The target was the cyclase/dehydrase from Amycolatopsis decaplanina.

Target sequence: MPANIDNTIHIDAPIDFVWRMTNEVESWPSLFSEYESVNVLHREGSTIRFRLSTKPDADGTTWTWVSDRTADEQNRTVHAHRVETGPFRFMNIRWFYTESGTGTKMRWAQEFSMRPDAKVDDETMAEHLQRRTVAQMAHVKKKVEEEFRRSPRARA

Starting minibinder sequence: MKNLSPAFLKNYNSIFKSFNEALAKAKNLSDLLIAYKELRFHILMSLNTKPFSKEEIDVYKKELVIAKGKIAELKKLIEAEEKQ

Co-folded model of the target and the binder:
Amino acid sequence: MPANIDNTIHIDAPIDFVWRMTNEVESWPSLFSEYESVNVLHREGSTIRFRLSTKPDADGTTWTWVSDRTADEQNRTVHAHRVETGPFRFMNIRWFYTESGTGTKMRWAQEFSMRPDAKVDDETMAEHLQRRTVAQMAHVKKKVEEEFRRSPRARA
Amino acid sequence: MKNLSPAFLKNYNSIFKSFNEALAKAKNLSDLLIAYKELRFHILMSLNTKPFSKEEIDVYKKELVIAKGKIAELKKLIEAEEKQ
Repeated sequence: MPANIDNTIHIDAPIDFVWRMTNEVESWPSLFSEYESVNVLHREGSTIRFRLSTKPDADGTTWTWVSDRTADEQNRTVHAHRVETGPFRFMNIRWFYTESGTGTKMRWAQEFSMRPDAKVDDETMAEHLQRRTVAQMAHVKKKVEEEFRRSPRARA
Repeated sequence: MKNLSPAFLKNYNSIFKSFNEALAKAKNLSDLLIAYKELRFHILMSLNTKPFSKEEIDVYKKELVIAKGKIAELKKLIEAEEKQ
């Protein structure tokens, strides 16, 4: 059975601002604490293929992979999946955004399974990813809220 | 005795530095459990992705045995604490 990780955080910024800031993938090294670089390989409409590289993990390891990502602004949803799957049999990501008072609820859902030959199983990876995702969402929240408070958006 | 490559030593030292930092910050049994689970995770991922020698793999296998034992022990201690 696939493993599932599903997290929601409240961001004190309007949904249009949160959407734009979190969907500018070239800016992700500033938005996420763990990403070193993003290289967009191909764009076709609202779909991109991109290479994501991490900063060295706490254990000194860096990771690089390619994903396809489709942003649907009308529905405020994102779907992505790994093209280069590495130790995963598959990894699918969805983001959902809803208005919540004057802020935004951002949901990050991950569905995956590990390759049979991987030394880390589904449960072990899920526990690790759960901790990392919560930490990254808190960092994203902080960065988005800081940027919103400095934003001249109130003028536009 | 010293058949360990610089690449292995860098990986090993990074993993154990992160682990020791987590131990130093731990405030309860749950924090300790998380620290050992993360140690196990990073060792397993390194073994999955890096071309270590037999001697280097054996070092990590010994560390995995120790971590497995500590994880089991901590789970029992946490369970006992919750019953009080």

Every structure and every effect on binding described here came from prediction, so each is a plausible estimate and none is a measurement.

The first candidate carried K37Y, in the second helix of the binder. In the starting design, which served as the initial baseline, K37 formed a salt bridge with E127 on a helix of the target. Predicted binding was greatly reduced, and the candidate could not be placed on the target with confidence. Tyrosine has no positive charge to offer a glutamate, and its rigid ring cannot bend toward a partner as a lysine chain can. The loss of the ion pair, the added bulk or both may have been responsible.

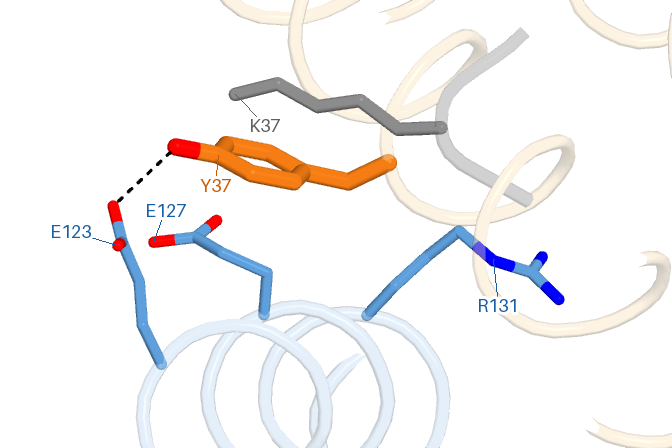
The K37Y mutation beside target residues E123, E127 and R131, with the old side chain in gray, the new one in orange and the target's residues in blue. These views use one predicted model apiece and draw its polar contacts as dashes; a bond that most other predictions lack is treated as absent in the text.

Further along the same helix, M45Y replaced a methionine that lay against W63, V120 and M125 of the target. The modelled interface deteriorated severely, and no reliable binding arrangement emerged. These target residues form a hydrophobic patch where two loops meet a helix. Methionine is slender and flexible enough to follow such an uneven surface, whereas a broad, stiff aromatic side chain probably could not fit without disturbing its neighbours.

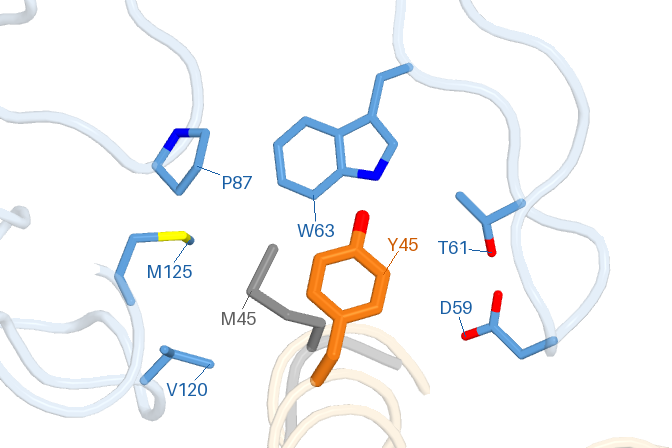
Position 45 with the M45Y mutation, shown with target residues D59, T61, W63, P87, V120 and M125.

The binder's F41, one helical turn before M45, rested on the target's V120, M125 and H128, and the next candidate tested F41H. Computed binding went down sharply. The position of the binder became uncertain, leaving no contacts for the histidine that could be trusted. Although histidine is also aromatic, its ring is smaller and much more polar, so it was probably a poor cover for the nonpolar side chains of V120 and M125.

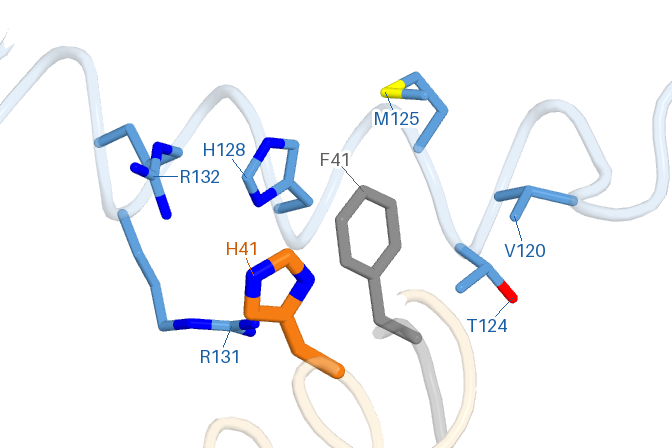
The F41H substitution among target residues V120, T124, M125, H128, R131 and R132.

E38L altered a binder glutamate that made a hydrogen bond to the target's H128 and lay along R131, with which it also formed a salt bridge. The result was a large reduction in predicted binding, with no dependable placement of the binder. Leucine could in principle still lean on the aliphatic part of an arginine, but it can neither accept a hydrogen bond nor balance a charge. This suggested that the polar interactions were the valuable part of the contact.

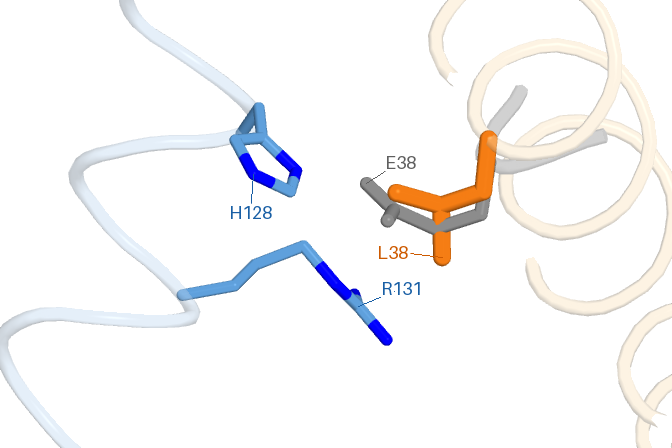
The E38L mutation next to H128 and R131 of the target.

The same glutamate, with its links to H128 and R131, was then changed by E38F. Here too the modelled interface deteriorated badly, and the binder found no convincing orientation. Aromatic rings often stack against histidine or arginine, but there was no sign that such stacking could stand in for the carboxylate. Greater hydrophobic surface seemed to be of little use at this polar site.

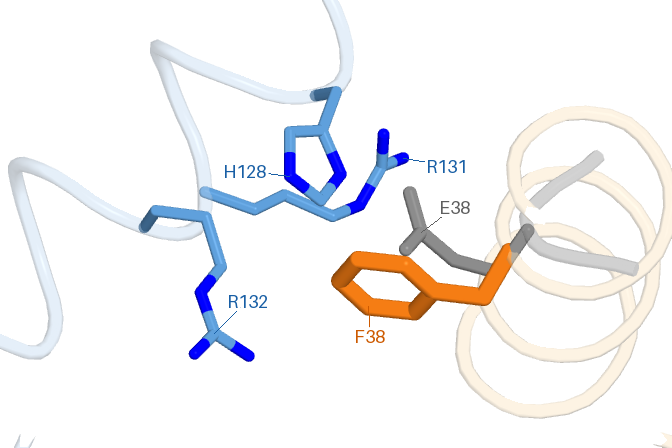
The E38F mutation with target residues H128, R131 and R132.

M45L made a more conservative change to the binder methionine that touched W63, V120 and M125. Computed binding went down. The leucine kept the contact with W63 but no longer reached V120 or M125, and in the binder's first helix S18 lost both its packing against the target's A58 and its hydrogen bond to that residue's backbone. Leucine is about as hydrophobic as methionine, but it is shorter and branched. It probably could not span the patch, and the loss at S18 hinted that the whole binder had shifted a little.

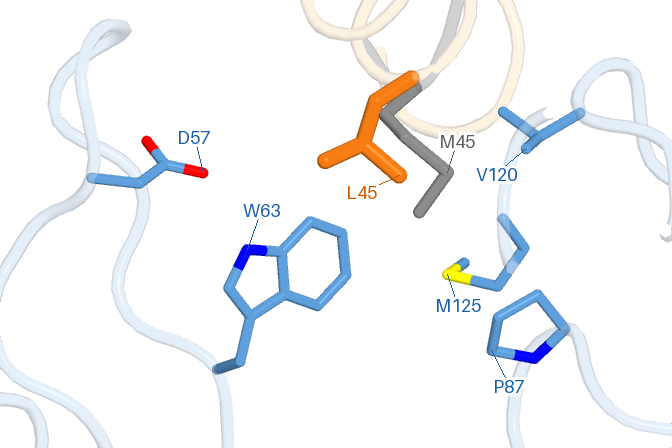
The M45L substitution, drawn with target residues D57, W63, P87, V120 and M125.

In the binder's first helix, I15M replaced an isoleucine that sat against D59, in a loop of the target. Predicted binding was improved, and this candidate became the baseline. The methionine touched the same D59, so the contacts offered no clear explanation. One possibility is that an unbranched side chain settled more easily against the loop. Methionine also generally suits a helix better than isoleucine, which branches close to the backbone.

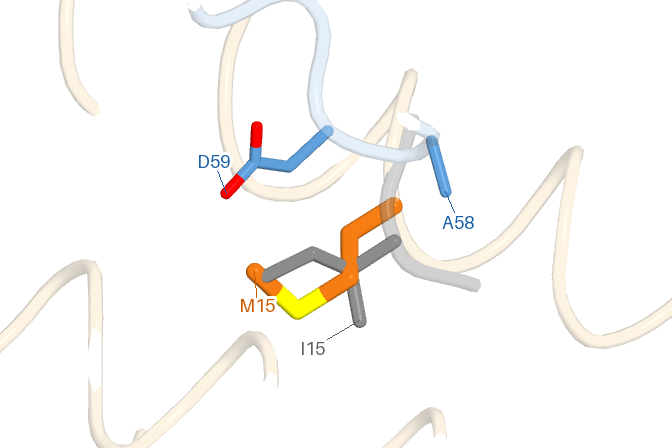
The I15M mutation beside A58 and D59 of the target.

M45L was tried again, now with I15M in place. In this baseline the binder's M45 contacted W63 and V120 of the target. Predicted binding fell steeply, and this time the complex had no trustworthy arrangement at all. The same mutation had therefore been unfavourable in both backgrounds, though to different degrees. That strengthened the inference that position 45 depended on the reach and shape of methionine as well as on its hydrophobicity.

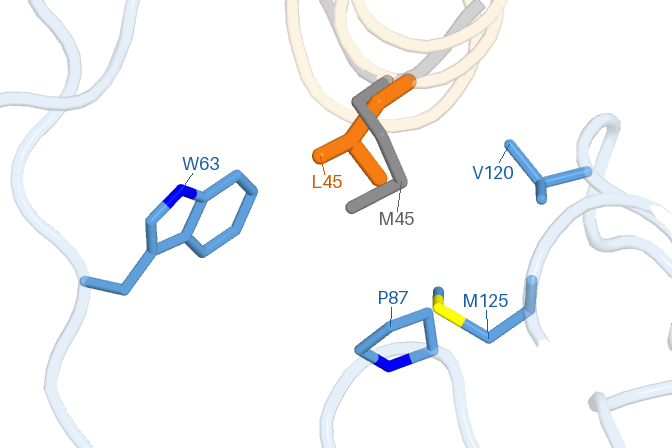
M45L in the I15M background, with target residues W63, P87, V120 and M125.

E38S put a small polar residue in place of the binder glutamate that engaged H128 and R131 of the target. Computed binding dropped by a wide margin. The serine only grazed R131. Elsewhere, the binder's N11 lost a hydrogen bond to the backbone of D59, and its R40 gave up a hydrogen bond to T124. New contacts with the target's E127, packing from K37 and a salt bridge from R40, did not compensate. Taken with the leucine and phenylalanine variants, this implied that position 38 needed a negative charge on a side chain long enough to reach its partners.

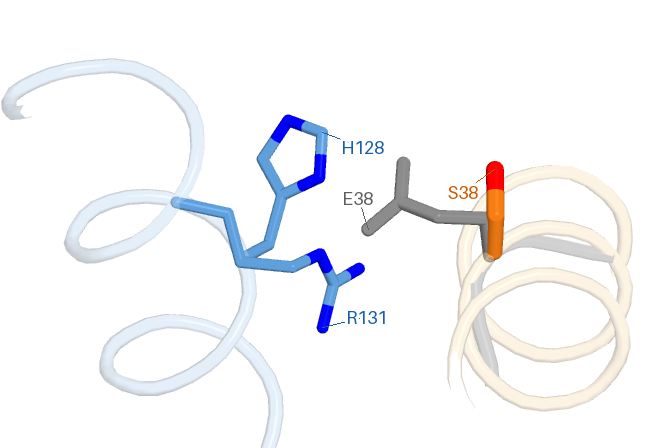
The E38S mutation opposite target residues H128 and R131.

The next mutation was S46Y, at a serine in the binder's second helix that was hydrogen bonded to the target's D59 in the baseline. The modelled interface deteriorated markedly, and no credible complex was obtained. Tyrosine also carries a hydroxyl, but holds it much farther from the backbone. Where a serine was already close enough to bond to D59, the ring would probably have crowded the loop and carried the hydroxyl past its partner.

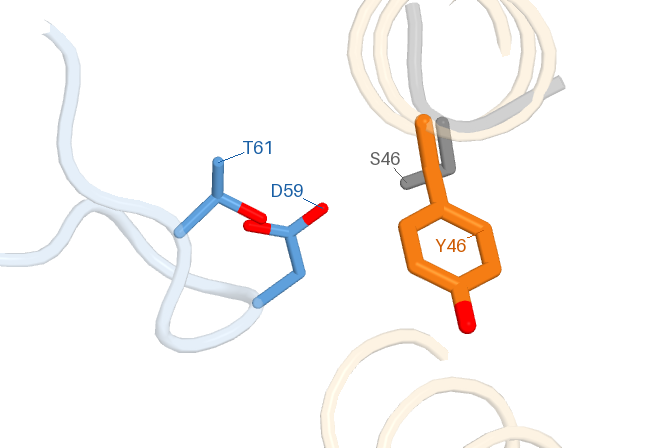
The S46Y substitution near D59 and T61 of the target.

K50E reversed the charge of a lysine in the binder loop that follows the second helix. This lysine lay against the target's T61 and formed a hydrogen bond with it. Predicted binding was much reduced, and the glutamate kept no consistent contact with the target. A carboxylate lacks both the reach of lysine and its ability to donate hydrogen bonds. Because T61 belongs to the same loop as the acidic D57 and D59, charge repulsion may have added to the loss.

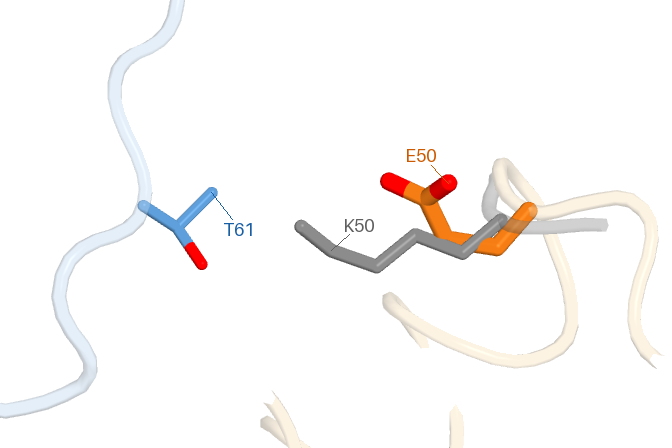
The K50E mutation with the target's T61.

K37R, by comparison, preserved the charge of the binder lysine that paired with the target's E127. Computed binding went down a long way, and the binder's placement was too uncertain to read new contacts from it. Arginine can ordinarily form a good salt bridge with glutamate, so the cause was not evident. Its wide, flat guanidinium group may have fitted poorly near the target's R131, which is also positive. With tyrosine and arginine both disfavoured, the slim shape of lysine appeared to matter at this position.

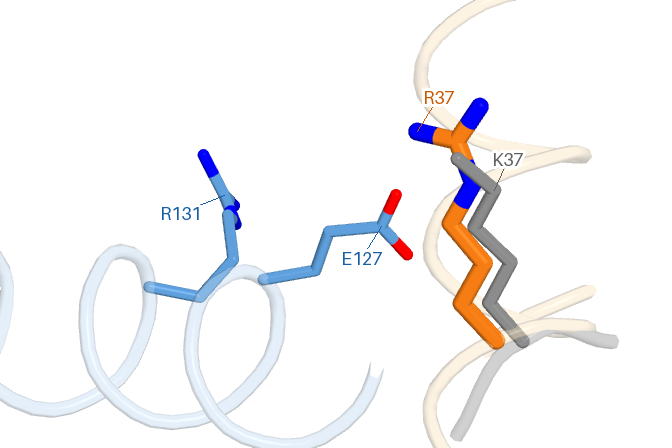
The K37R mutation alongside target residues E127 and R131.

F41L exchanged the binder ring that covered V120, M125 and H128 of the target for an aliphatic side chain. A large loss of predicted binding followed, and the candidate did not settle into a reliable position. Leucine retained the nonpolar character that histidine had lacked, but it is smaller than phenylalanine and has no flat face. Together the two variants suggested that the site called for a full-sized aromatic ring with a largely nonpolar surface.

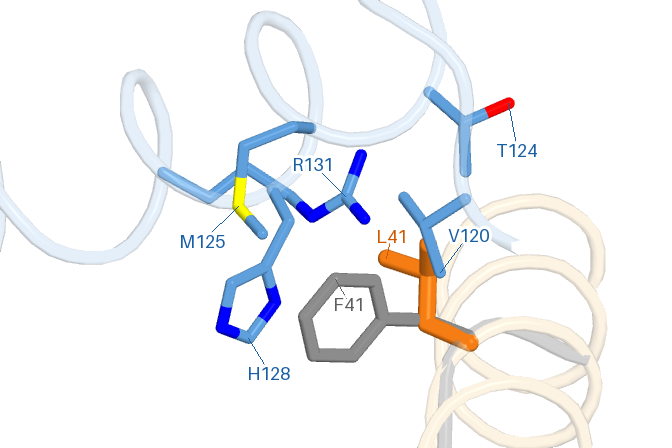
The F41L variant laid onto the baseline's pose, with target residues V120, T124, M125, H128 and R131.

F41Y added a hydroxyl to the same phenylalanine, again at its contact with V120, M125 and H128. The modelled interface improved, and the mutation was carried forward with I15M as the new baseline. The tyrosine packed against the same target residues, consistent with a need for the six-membered ring. The binder's neighbouring H42 also recovered its packing and hydrogen bond with D59, which had been present in the starting design but absent after I15M. No hydrogen bond appeared for the new hydroxyl, so the benefit may have come from a subtle change in how the helix was seated.

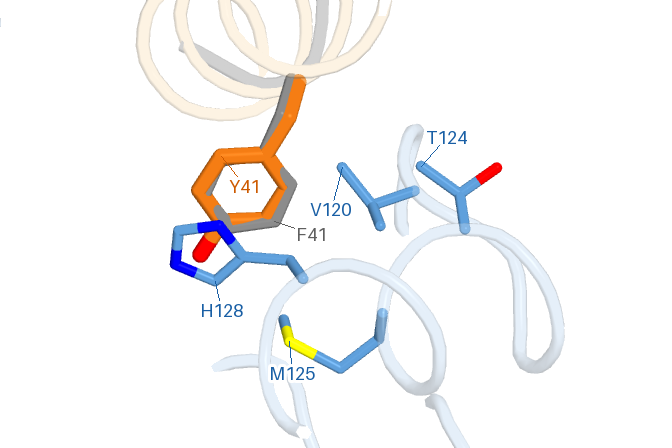
The F41Y mutation against target residues V120, T124, M125 and H128.

Near the end of the binder's second helix, N48D changed an asparagine that touched the target's K119 and was hydrogen bonded to its backbone. Computed binding went up, and N48D joined the baseline. The aspartate packed against A118 and K119 and formed hydrogen bonds to the backbone of both K119 and V120. The binder's M45 gained contact with P87, while its L44 lost contact with V120. Aspartate is nearly the same size as asparagine, but both of its terminal atoms are acceptors, which probably suited the backbone NH groups of this loop. The positive charge of K119 may also have helped, although no salt bridge was seen.

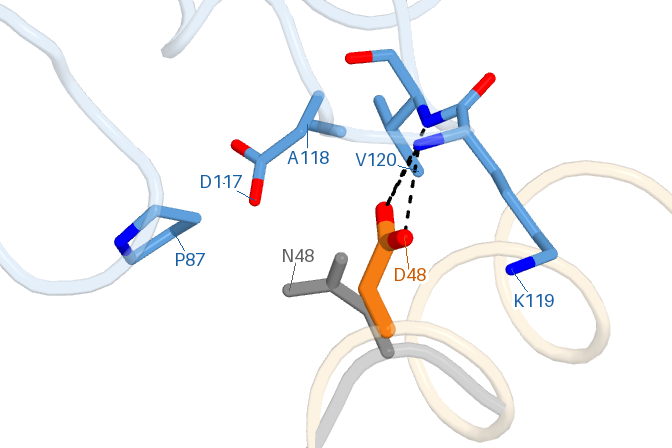
The N48D mutation with target residues P87, D117, A118, K119 and V120.

M45F placed a ring at the binder methionine, which by then contacted W63, P87 and V120 of the target. Predicted binding was strongly reduced. The phenylalanine touched W63, V120 and M125 but not P87, and the contacts with the target's D57 to D59 segment were rearranged. The binder's M15 came away from D59, S18 lost its hydrogen bond to the backbone of A58, and H42 left D57, while N11 gained a hydrogen bond and K50 a salt bridge, both to D59. The ring thus reached the hydrophobic patch, but apparently at the cost of displacing the binder. As with tyrosine, rigid bulk was the likely difficulty.

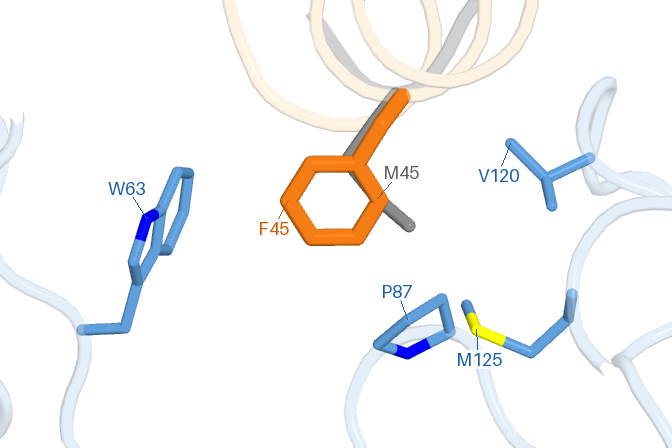
The M45F substitution among target residues W63, P87, V120 and M125.

L47M altered a leucine in the binder's second helix that leaned on the target's K119. Predicted binding was essentially unchanged, and the baseline kept its leucine. The methionine made the same contact with K119. The binder's R40 traded its hydrogen bond to T124 for a salt bridge with E127, and its S46 lost the hydrogen bond to D59. Either nonpolar side chain could presumably lie along the aliphatic part of the lysine, making this position less demanding of shape than position 45.

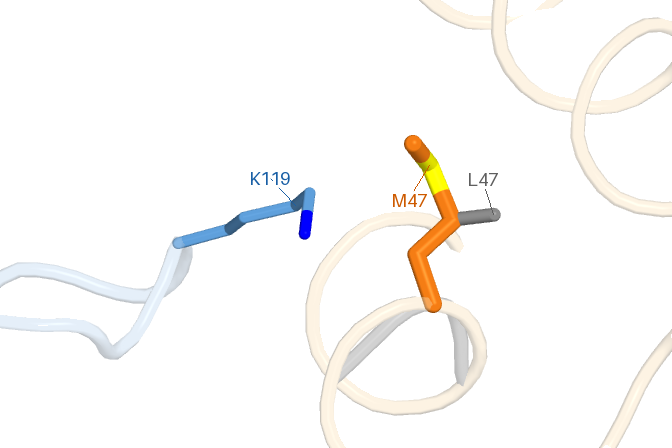
The L47M mutation beside K119 of the target.

The best design overall was I15M/F41Y/N48D. Its predicted binding was greatly improved over that of the starting design, and its interface was modelled with confidence.

Final minibinder sequence: MKNLSPAFLKNYNSMFKSFNEALAKAKNLSDLLIAYKELRYHILMSLDTKPFSKEEIDVYKKELVIAKGKIAELKKLIEAEEKQ

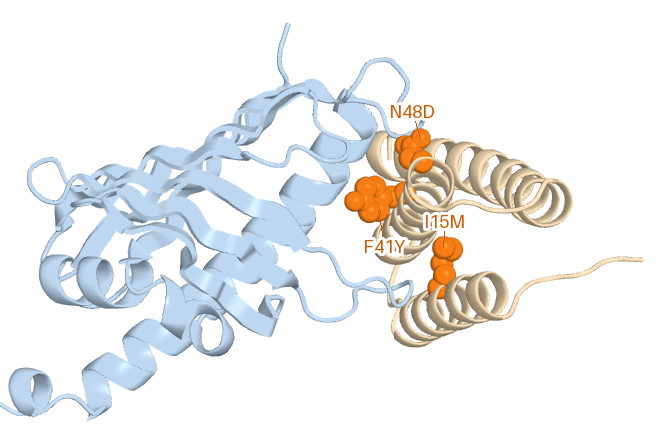
The whole final complex, with the target in pale blue, the binder in pale orange and the side chains that differ from the start as orange spheres.

Taken together, the predictions favoured a binder whose second helix carried most of the interface, with a hydrophobic centre between polar anchors. At the centre, position 41 called for a six-membered aromatic ring against the target's V120, T124, M125 and H128, with tyrosine preferred to phenylalanine. Position 45 called for a flexible methionine against W63, P87 and V120. On one side, the binder's K37 and E38 complemented the target's E127 and its H128 and R131, respectively. On the other, an aspartate at position 48 suited the backbone of K119 and V120, and position 47 accepted leucine or methionine. The target's acidic loop from D57 to T61 was best met by methionine at binder position 15, a small serine at 46 and a lysine at 50, alongside contacts from N11, S14, S18 and H42.

The predictions argued against histidine or leucine at position 41, branched or aromatic side chains at 45, removal of the carboxylate at 38, bulk at 46 and a negative charge at 50. At position 37 they disfavoured tyrosine and even arginine. What they rewarded were modest changes that preserved existing contacts and roughly kept the size of the original side chain.